# Fitting a minibinder to the helical face of a transcriptional regulator

How does a small protein grip a helix whose aromatic rings and leucines lie among charged and polar groups? It has to cover the oily surface without stranding those groups away from water. Here an 89-residue minibinder faces that problem on a transcriptional regulator from the Bacteroidota/Chlorobiota group.

Target: MITRRDVFQAIADPTRREIIHLLSRRSHNLSGVVDQFRVSRPAIAKHLRILAECGLVEVREEGREKFFHARLEGLREVADWTEQYKAFWTRKLDALGEYLEQSASRSKKSKTVRSKTKKKKT

Starting binder: SHDERAKKQAIRMLLDIFRHMVSQLKQHPEMKDILSPIYVGELERAIRILEKYPAVGGEIAQTIKAAMAKHDDILEILQDIISRLEGML

The two are predicted to dock like this:
């Protein structure tokens, strides 16, 4: 297996998430990305390198310039991982709701039986 | 009592969920900020379910709300909920 930069680590940084959002709307060269943020040009270049290394950004040479394109397919692993856990919790909360509904119904039946028993004894 | 038995079972079901959430967060602690809104949504959904059945779920719902009001950090919220619910068993 070829070791690659971890997508989960790459998107943990809020600035990198904002860069992905920017690039998802249209491609930019380095200056175009730098203009959108209040961080240094070397810091933006490092962010873009991290994103490219994990496959979330594709670098294309267009003439003498490099343009950065979002590769959102790289987020599928994170989305699938998150959805798997959310689906699990949803099922468990649904089960809680069903249990509470059934418990309330059994409580009604228990009270009815007790009331009927009291009448019979009278 | 039937309501007390049902309350304790509901607590056990919720502990299973919340312990799983803590386990997931510890697997990828770098995802805490991203996952926080999802966890909060599930806590709010749990509260809505519990409030539909207040005889059994009302105190549990209030316990979850109290932990959410006390802490800003999702891990601290979940751990406080777990501790409080364990004390109700």
């Amino acid at each position: 297996m070829i070791t690659r930069r971890d997508v989960f680590q790459a998107i943990a940084d809020p600035t990198r998430r904002e860069i992905i959002h920017l690039l998802s709307r249209r491609s930019h060269n380095l200056s175009g990305v730098v203009d959108q943020f209040r961080v240094s040009r070397p810091a933006i270049a490092k962010h873009l390198r991290i994103l490219a290394e994990c496959g979330l950004v594709e670098v294309r040479e267009e003439g003498r310039e490099k343009f950065f394109h979002a590769r959102l397919e790289g987020l599928r692993e994170v989305a699938d991982w998150t959805e798997q856990y959310k689906a699990f919790w949803t099922r468990k909360l649904d089960a809680l709701g069903e249990y509470l509904e059934q418990s309330a119904s059994r409580s009604k039946k228990s009270k009815t039986v007790r009331s009927k028993t009291k009448k019979k004894k009278t | 009592s039937h309501d007390e038995r049902a309350k304790k079972q509901a607590i056990r079901m919720l502990l299973d969920i919340f312990r799983h959430m803590v386990s997931q967060l510890k697997q990828h602690p770098e995802m805490k900020d991203i996952l926080s809104p999802i966890y909060v949504g599930e806590l709010e959904r749990a509260i809505r379910i519990l409030e539909k059945y207040p005889a059994v779920g009302g105190e549990i719902a209030q316990t979850i709300k109290a932990a959410m009001a006390k802490h800003d950090d999702i891990l601290e919220i979940l751990q406080d909920i777990i501790s409080r619910l364990e004390g109700m068993l």

All structures and binding outcomes here are computed, not measured. Each mutant is compared with the reference, the best design so far, and every mutation is in the binder.

## The ends of the interface

Binder D3, on helix 1, grazes target S107. On helix 2, E30 lies against target F8, Q9 and A12, near the like-charged D6, while I34 meets target R17. Would D3T, E30Q and I34M disrupt binding?

Prediction: No, binding looks undisturbed, and the reference stays. T3 has no steady partner, Q30 hydrogen-bonds to target D6, and M34 still meets R17. Removing the apparent repulsion brings no net gain in this combination.

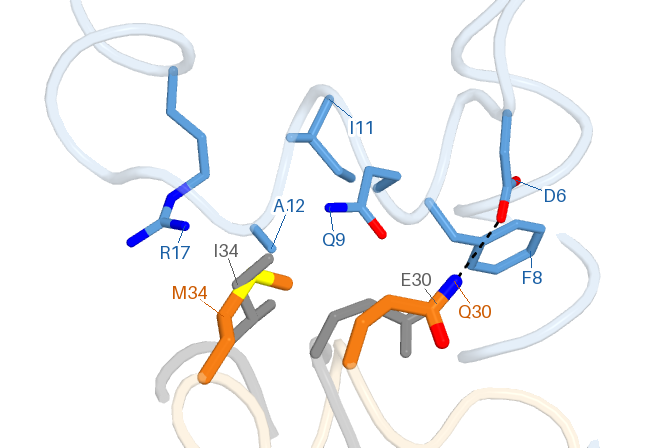
E30Q and I34M near target D6, F8 and R17, with old side chains gray, new ones orange and target residues blue. Each close-up shows one of several predicted models, with close polar atoms joined by dashes; a bond that most other predictions lack is treated as absent in the text.

Binder R5 brushes target Y99, and the binder's loop residue Y53 covers target L100, E101 and A104. Does the mutant with R5M and Y53E bind more tightly than the reference?

Prediction: No, binding is essentially unchanged, so neither is kept. M5 remains marginal and E53 touches only L100, suggesting that the ring's wider reach is dispensable.

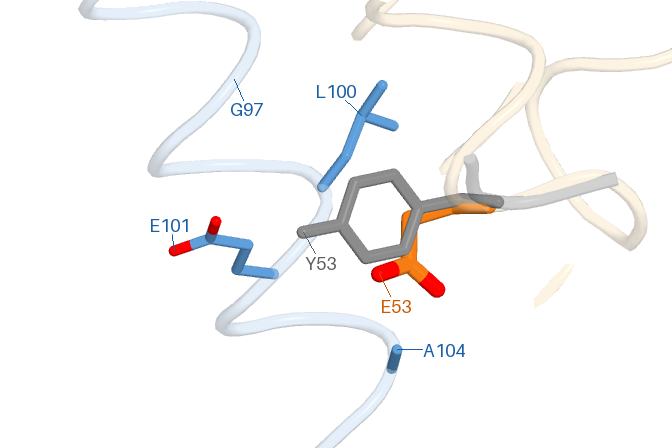
Y53E beside target L100, E101 and A104.

## Helix 2 and the middle of the target helix

Binder E42 rests on target W89 and L93, binder A46 just reaches L93, and E30 sits by target F8, Q9 and A12. Do E30P, E42K and A46G improve on the reference?

Prediction: No, binding is on a par, and the reference stands. P30 touches target Q9, G46 grazes L93, and K42 keeps both partners while hydrogen-bonding to target T90. Position 42 apparently need not be negative.

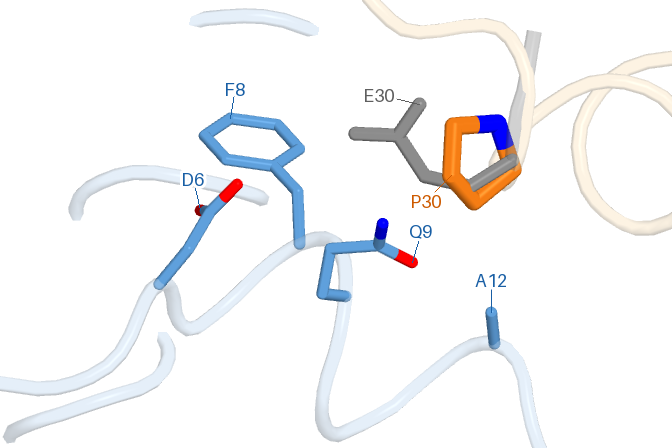
E30P near target F8, Q9 and A12.

Binder R5 skims target Y99, Y39 leans on target W89, and R45 touches target L93 while forming a salt bridge with D94. Do R5K, Y39M and R45A compromise binding?

Prediction: They don't; they strengthen it, and this mutant becomes the reference. K5 and M39 keep the same partners, while A45 gives up the bridge and scarcely reaches L93. Binder Q24 and E42 gain hydrogen bonds to target Y85 and the T90 backbone, respectively, and binder I38 meets target T82. Smaller side chains may let helix 2 settle better, though no single mutation can take the credit.

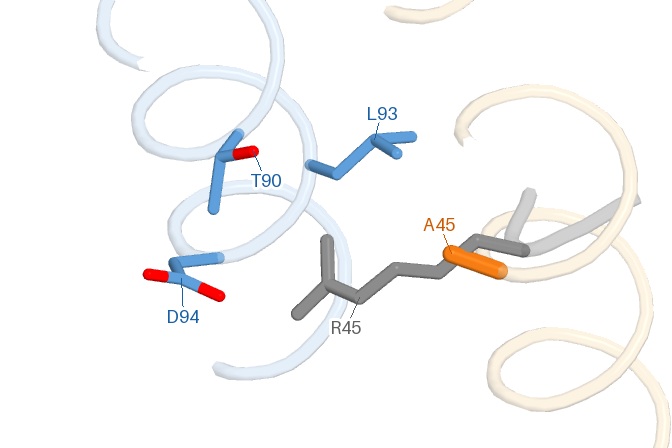
R45A beside target T90, L93 and D94.

Binder L14 touches target L96, I17 spans target W89, K92 and L93, and E42 now hydrogen-bonds to target T90. Would L14M, I17D and E42Q disrupt binding?

Prediction: Yes, binding suffers, and the mutant is dropped. M14 keeps L96, but Q42 retains only W89. D17 loses L93 and takes over binder D16's salt bridge with K92. A charge in this oily patch probably costs more than a traded bridge repays.

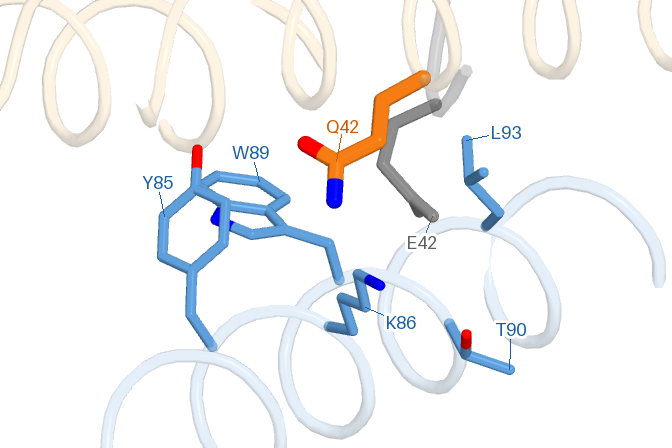
E42Q with target W89, T90 and L93.

Binder K5 grazes target Y99, E30 now only brushes target F8 and A12, and M39 lies on target W89. Do K5A, E30A and M39E give tighter binding?

Prediction: No, binding is much the same, and none is retained. Both alanines are peripheral, and E39 still contacts W89, perhaps through the carbon portion of its side chain.

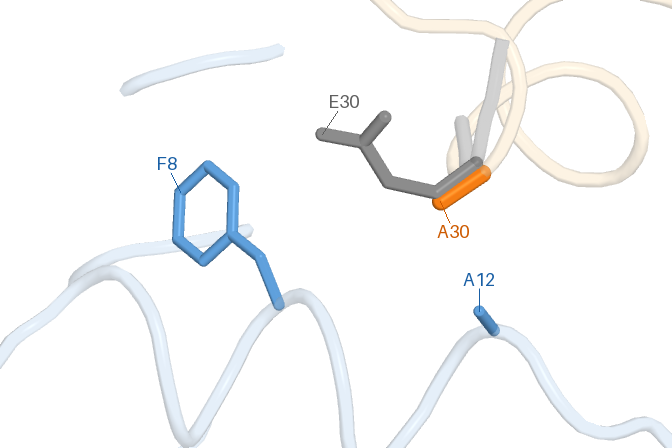
E30A near target F8 and A12.

Binder A46 sits against target L93, one turn from E42 and its bonds to target T90, while E30 remains at the rim. Is binding improved by E30R, E42Q and A46I?

Prediction: No, it declines, and the reference holds. R30 forms a salt bridge with target D6, but the binder shifts: Q42 bonds to target Y85, I46 meets target W89, and binder H20 loses W89. Added bulk at 46 may displace the helices.

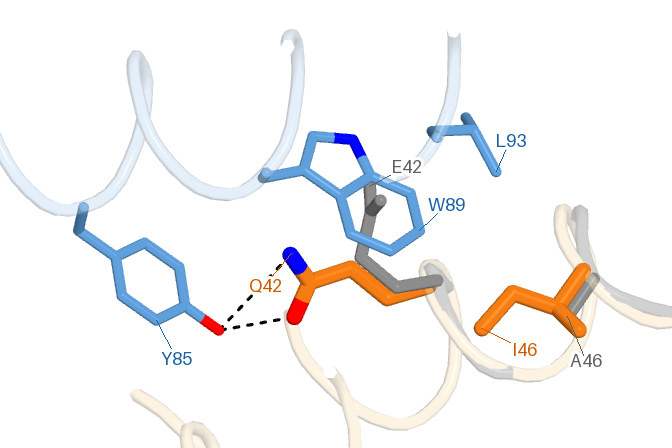
E42Q and A46I near target Y85, W89 and L93, with the old binder laid onto the new pose.

## Around the target's tryptophans

Binder I17 contacts target W89, K92 and L93, and H28, in the loop after helix 1, touches target W81. Do I17T and H28F compromise binding?

Prediction: No, binding is intact, though the reference stays. T17 loses L93, while F28 keeps W81 and adds target R4. Either both changes are mild or they offset each other.

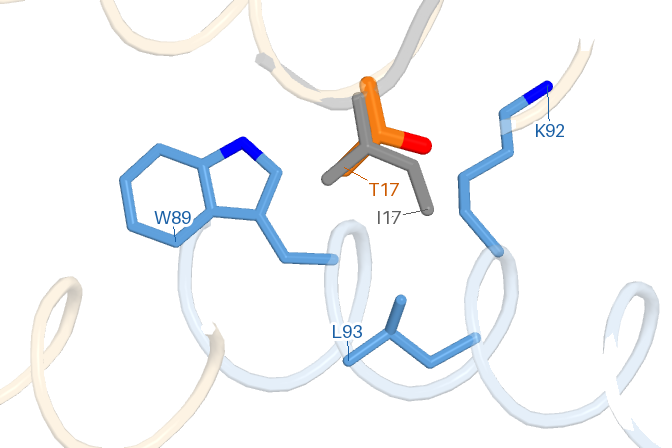
I17T beside target W89, K92 and L93.

Now consider rings at binder K5, beside target Y99; at E42, bonded to target T90; and at A46, against target L93. Would K5W, E42W and A46F disrupt binding?

Prediction: Yes, severely, and all are discarded. W5 stays marginal, W42 touches T90 without hydrogen bonds, and F46 reaches target L96. Binder I17 loses L93, and H20 loses its bond to target W89. The two rings on helix 2 plausibly wedge the surfaces apart.

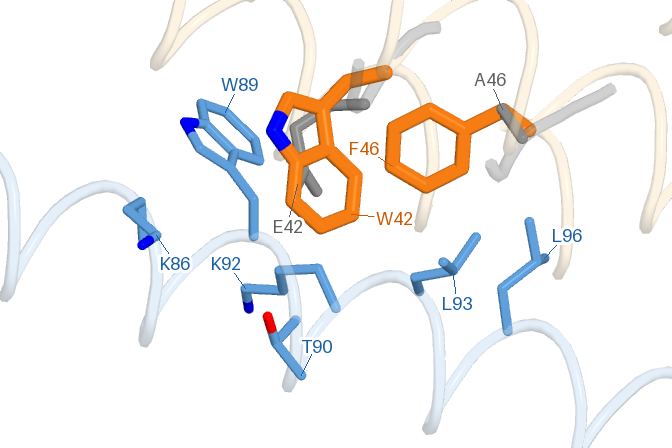
E42W and A46F with target W89, T90, L93 and L96.

Binder L14 meets target L96, I34 now meets target I11, and E42 holds target T90. Does the mutant carrying L14I, I34A and E42P bind more tightly?

Prediction: No, binding is weaker, so the reference remains. I14 keeps L96, A34 has no steady contact, and P42 touches only target W89. Proline cannot reproduce the bonds to T90 and may also distort helix 2.

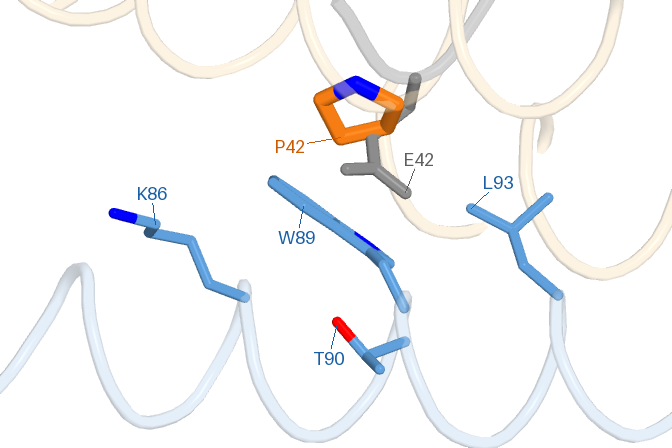
E42P near target W89, T90 and L93.

Binder L35 rests on target W81, while E30 skims target F8 and A12. Compared with the reference, do E30R and L35Y improve binding?

Prediction: No, binding declines, and both are dropped. R30 makes only glancing contacts, and Y35 reaches target W89 as well as W81. The contacts alone do not explain the loss.

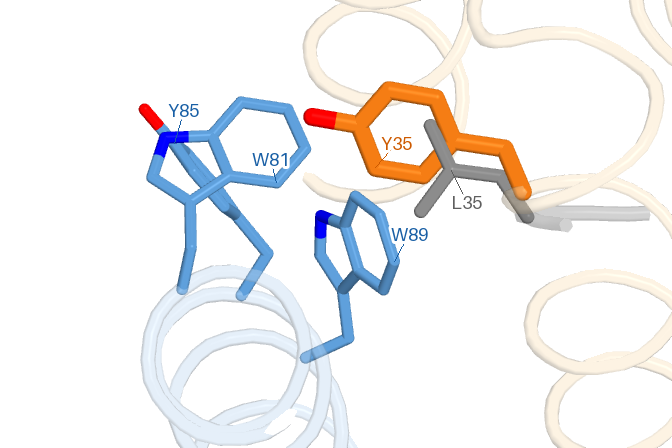
L35Y among target W81, Y85 and W89.

Binder M21 lies against target W89, and binder H28 against target W81. Do M21V and H28I compromise binding?

Prediction: Yes, binding is compromised, and neither is kept. V21 still touches W89, but I28 hardly reaches W81, and binder H20 loses its hold on W89. These beta-branched side chains may fit the tryptophans less well.

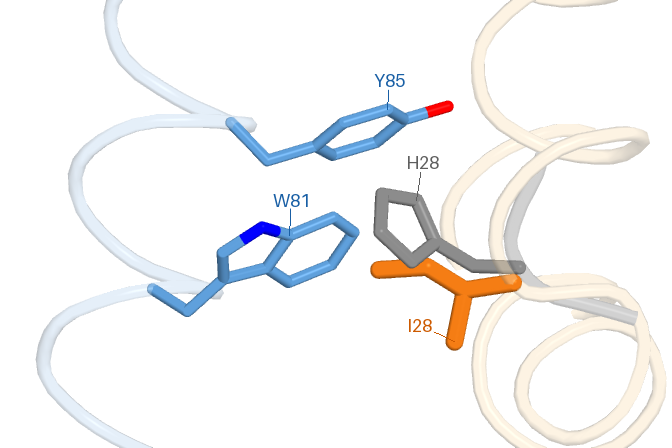
H28I beside target W81 and Y85.

## Along helix 1

Binder M13 stretches across target A95, L96 and Y99, far from E30 at target F8 and A12. Would M13A and E30D disrupt binding?

Prediction: No, binding looks undisturbed, and the reference is unchanged. A13 only grazes L96, and D30 only grazes A12. Methionine's broad contact seems to contribute less than its extent suggests.

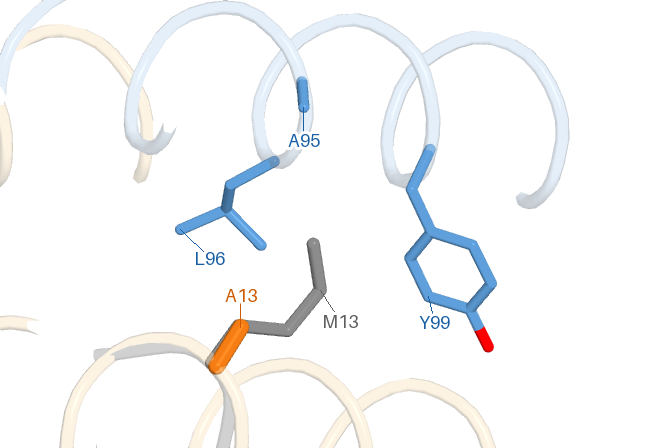
M13A near target A95, L96 and Y99.

Binder H20 touches target Y85, F88 and W89, hydrogen-bonding to the last, and binder Q24 hydrogen-bonds to Y85. Does the mutant with H20N and Q24L bind more tightly?

Prediction: Yes, it binds more tightly and becomes the reference. The smaller N20 keeps F88 and the bond to W89, while L24 nestles among target W81, Y85 and W89. Covering these rings with leucine while preserving the neighboring hydrogen bond probably helps, but neither mutation is tested alone.

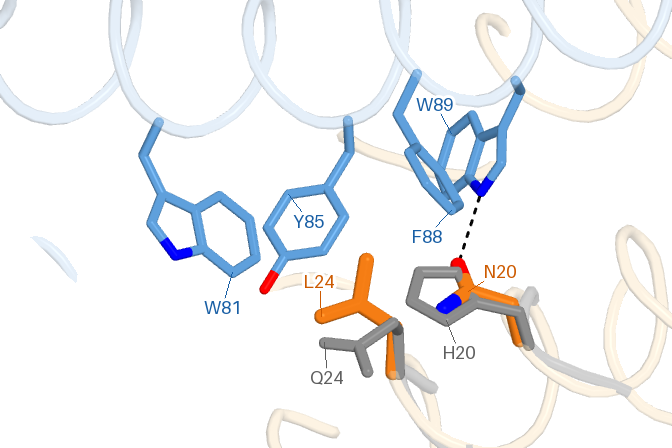
H20N and Q24L with target W81, Y85, F88 and W89.

Binder A6 touches target Y99, D16 forms a salt bridge with target K92, and L24 occupies the aromatic cluster. Do A6S, D16S and L24F improve binding?

Prediction: No, it declines, and the mutant is set aside. S6 adds a hydrogen bond to target S103, S16 loses the bridge, and F24 meets the same rings while binder N20 loses target F88. The missing bridge or crowding by phenylalanine could be responsible.

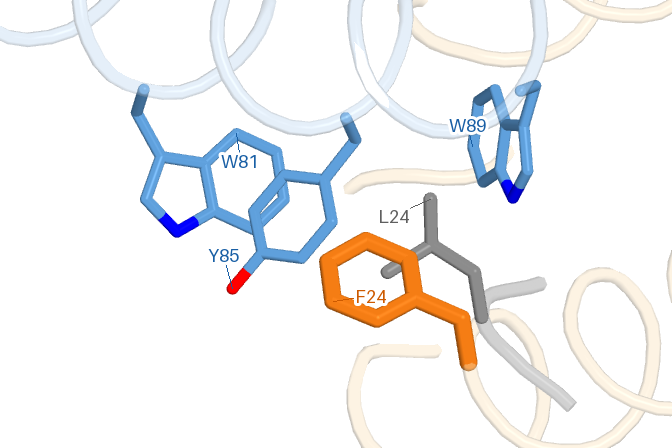
L24F among target W81, Y85 and W89.

## The aromatic cluster and the first turns of helix 2

Binder L24 contacts target W81, Y85 and W89, M39 shares W89, and E42 bonds to target T90. Do L24V, M39I and E42Q compromise binding?

Prediction: No, binding is intact, and the reference carries on. V24 loses W81, I39 keeps W89, and Q42 retains W89, target L93 and a hydrogen bond to T90. Glutamine can evidently serve here, so the earlier losses with E42Q probably depend on its companions or the surrounding sequence.

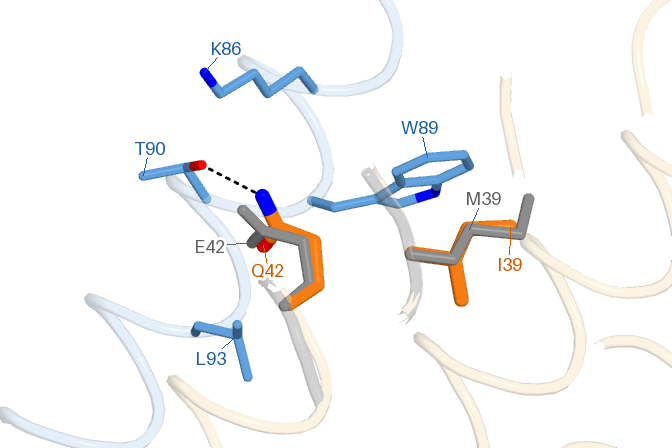
E42Q and M39I near target W89, T90 and L93.

Binder D33 forms a salt bridge with target R17, and binder I34 touches target I11 and R17. Would D33S and I34V disrupt binding?

Prediction: Yes, binding weakens, and neither is kept. S33 offers R17 a neutral hydrogen bond, while V34 loses both partners and merely brushes target T82. The shorter pair probably loosens this end of the interface.

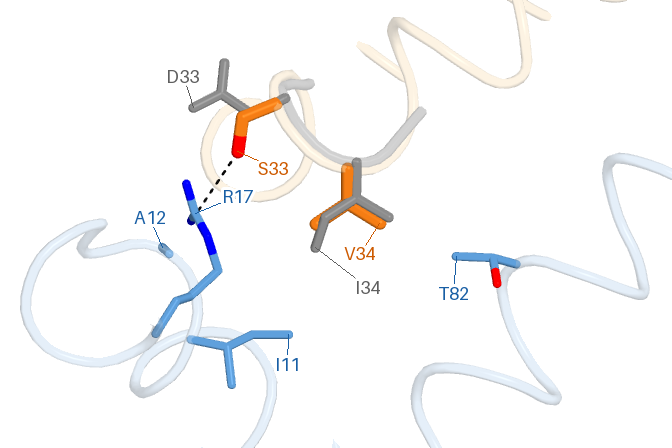
D33S and I34V near target I11, R17 and T82.

## The whole interface

The best design carries R5K, H20N, Q24L, Y39M and R45A. It is predicted to bind far better than the starting binder, with a confidently modelled interface.

Final binder: SHDEKAKKQAIRMLLDIFRNMVSLLKQHPEMKDILSPIMVGELEAAIRILEKYPAVGGEIAQTIKAAMAKHDDILEILQDIISRLEGML

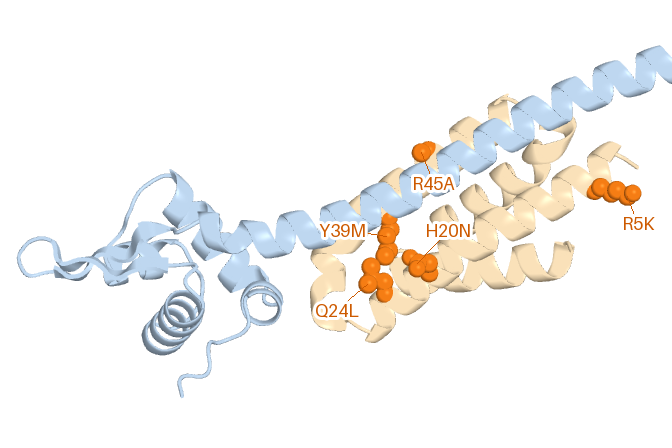
The final complex, with the target pale blue, the binder pale orange and side chains that differ from the start as orange spheres.

So what does this target want? The predictions favor moderately sized nonpolar side chains around its W81, Y85, W89 and L93, supplied by binder I17, M21, L24, L35 and M39, with small residues at binder positions 45 and 46.

They also favor well-placed polar groups: binder position 20 bonding to target W89, and a long polar side chain at 42 bonding to target T90. Binder D16 and D33 pair with target K92 and R17, with binder I34 packing beside the latter. Binder positions 5, 13, 30 and 53 appear more forgiving.

The predictions disfavor combinations that put a charge at binder position 17, bulk at 46, tryptophan or proline at 42, rings at 24 or 35, or shorter side chains at 16, 21, 33 or 34. Because every mutant combines mutations, each of these preferences remains an inference.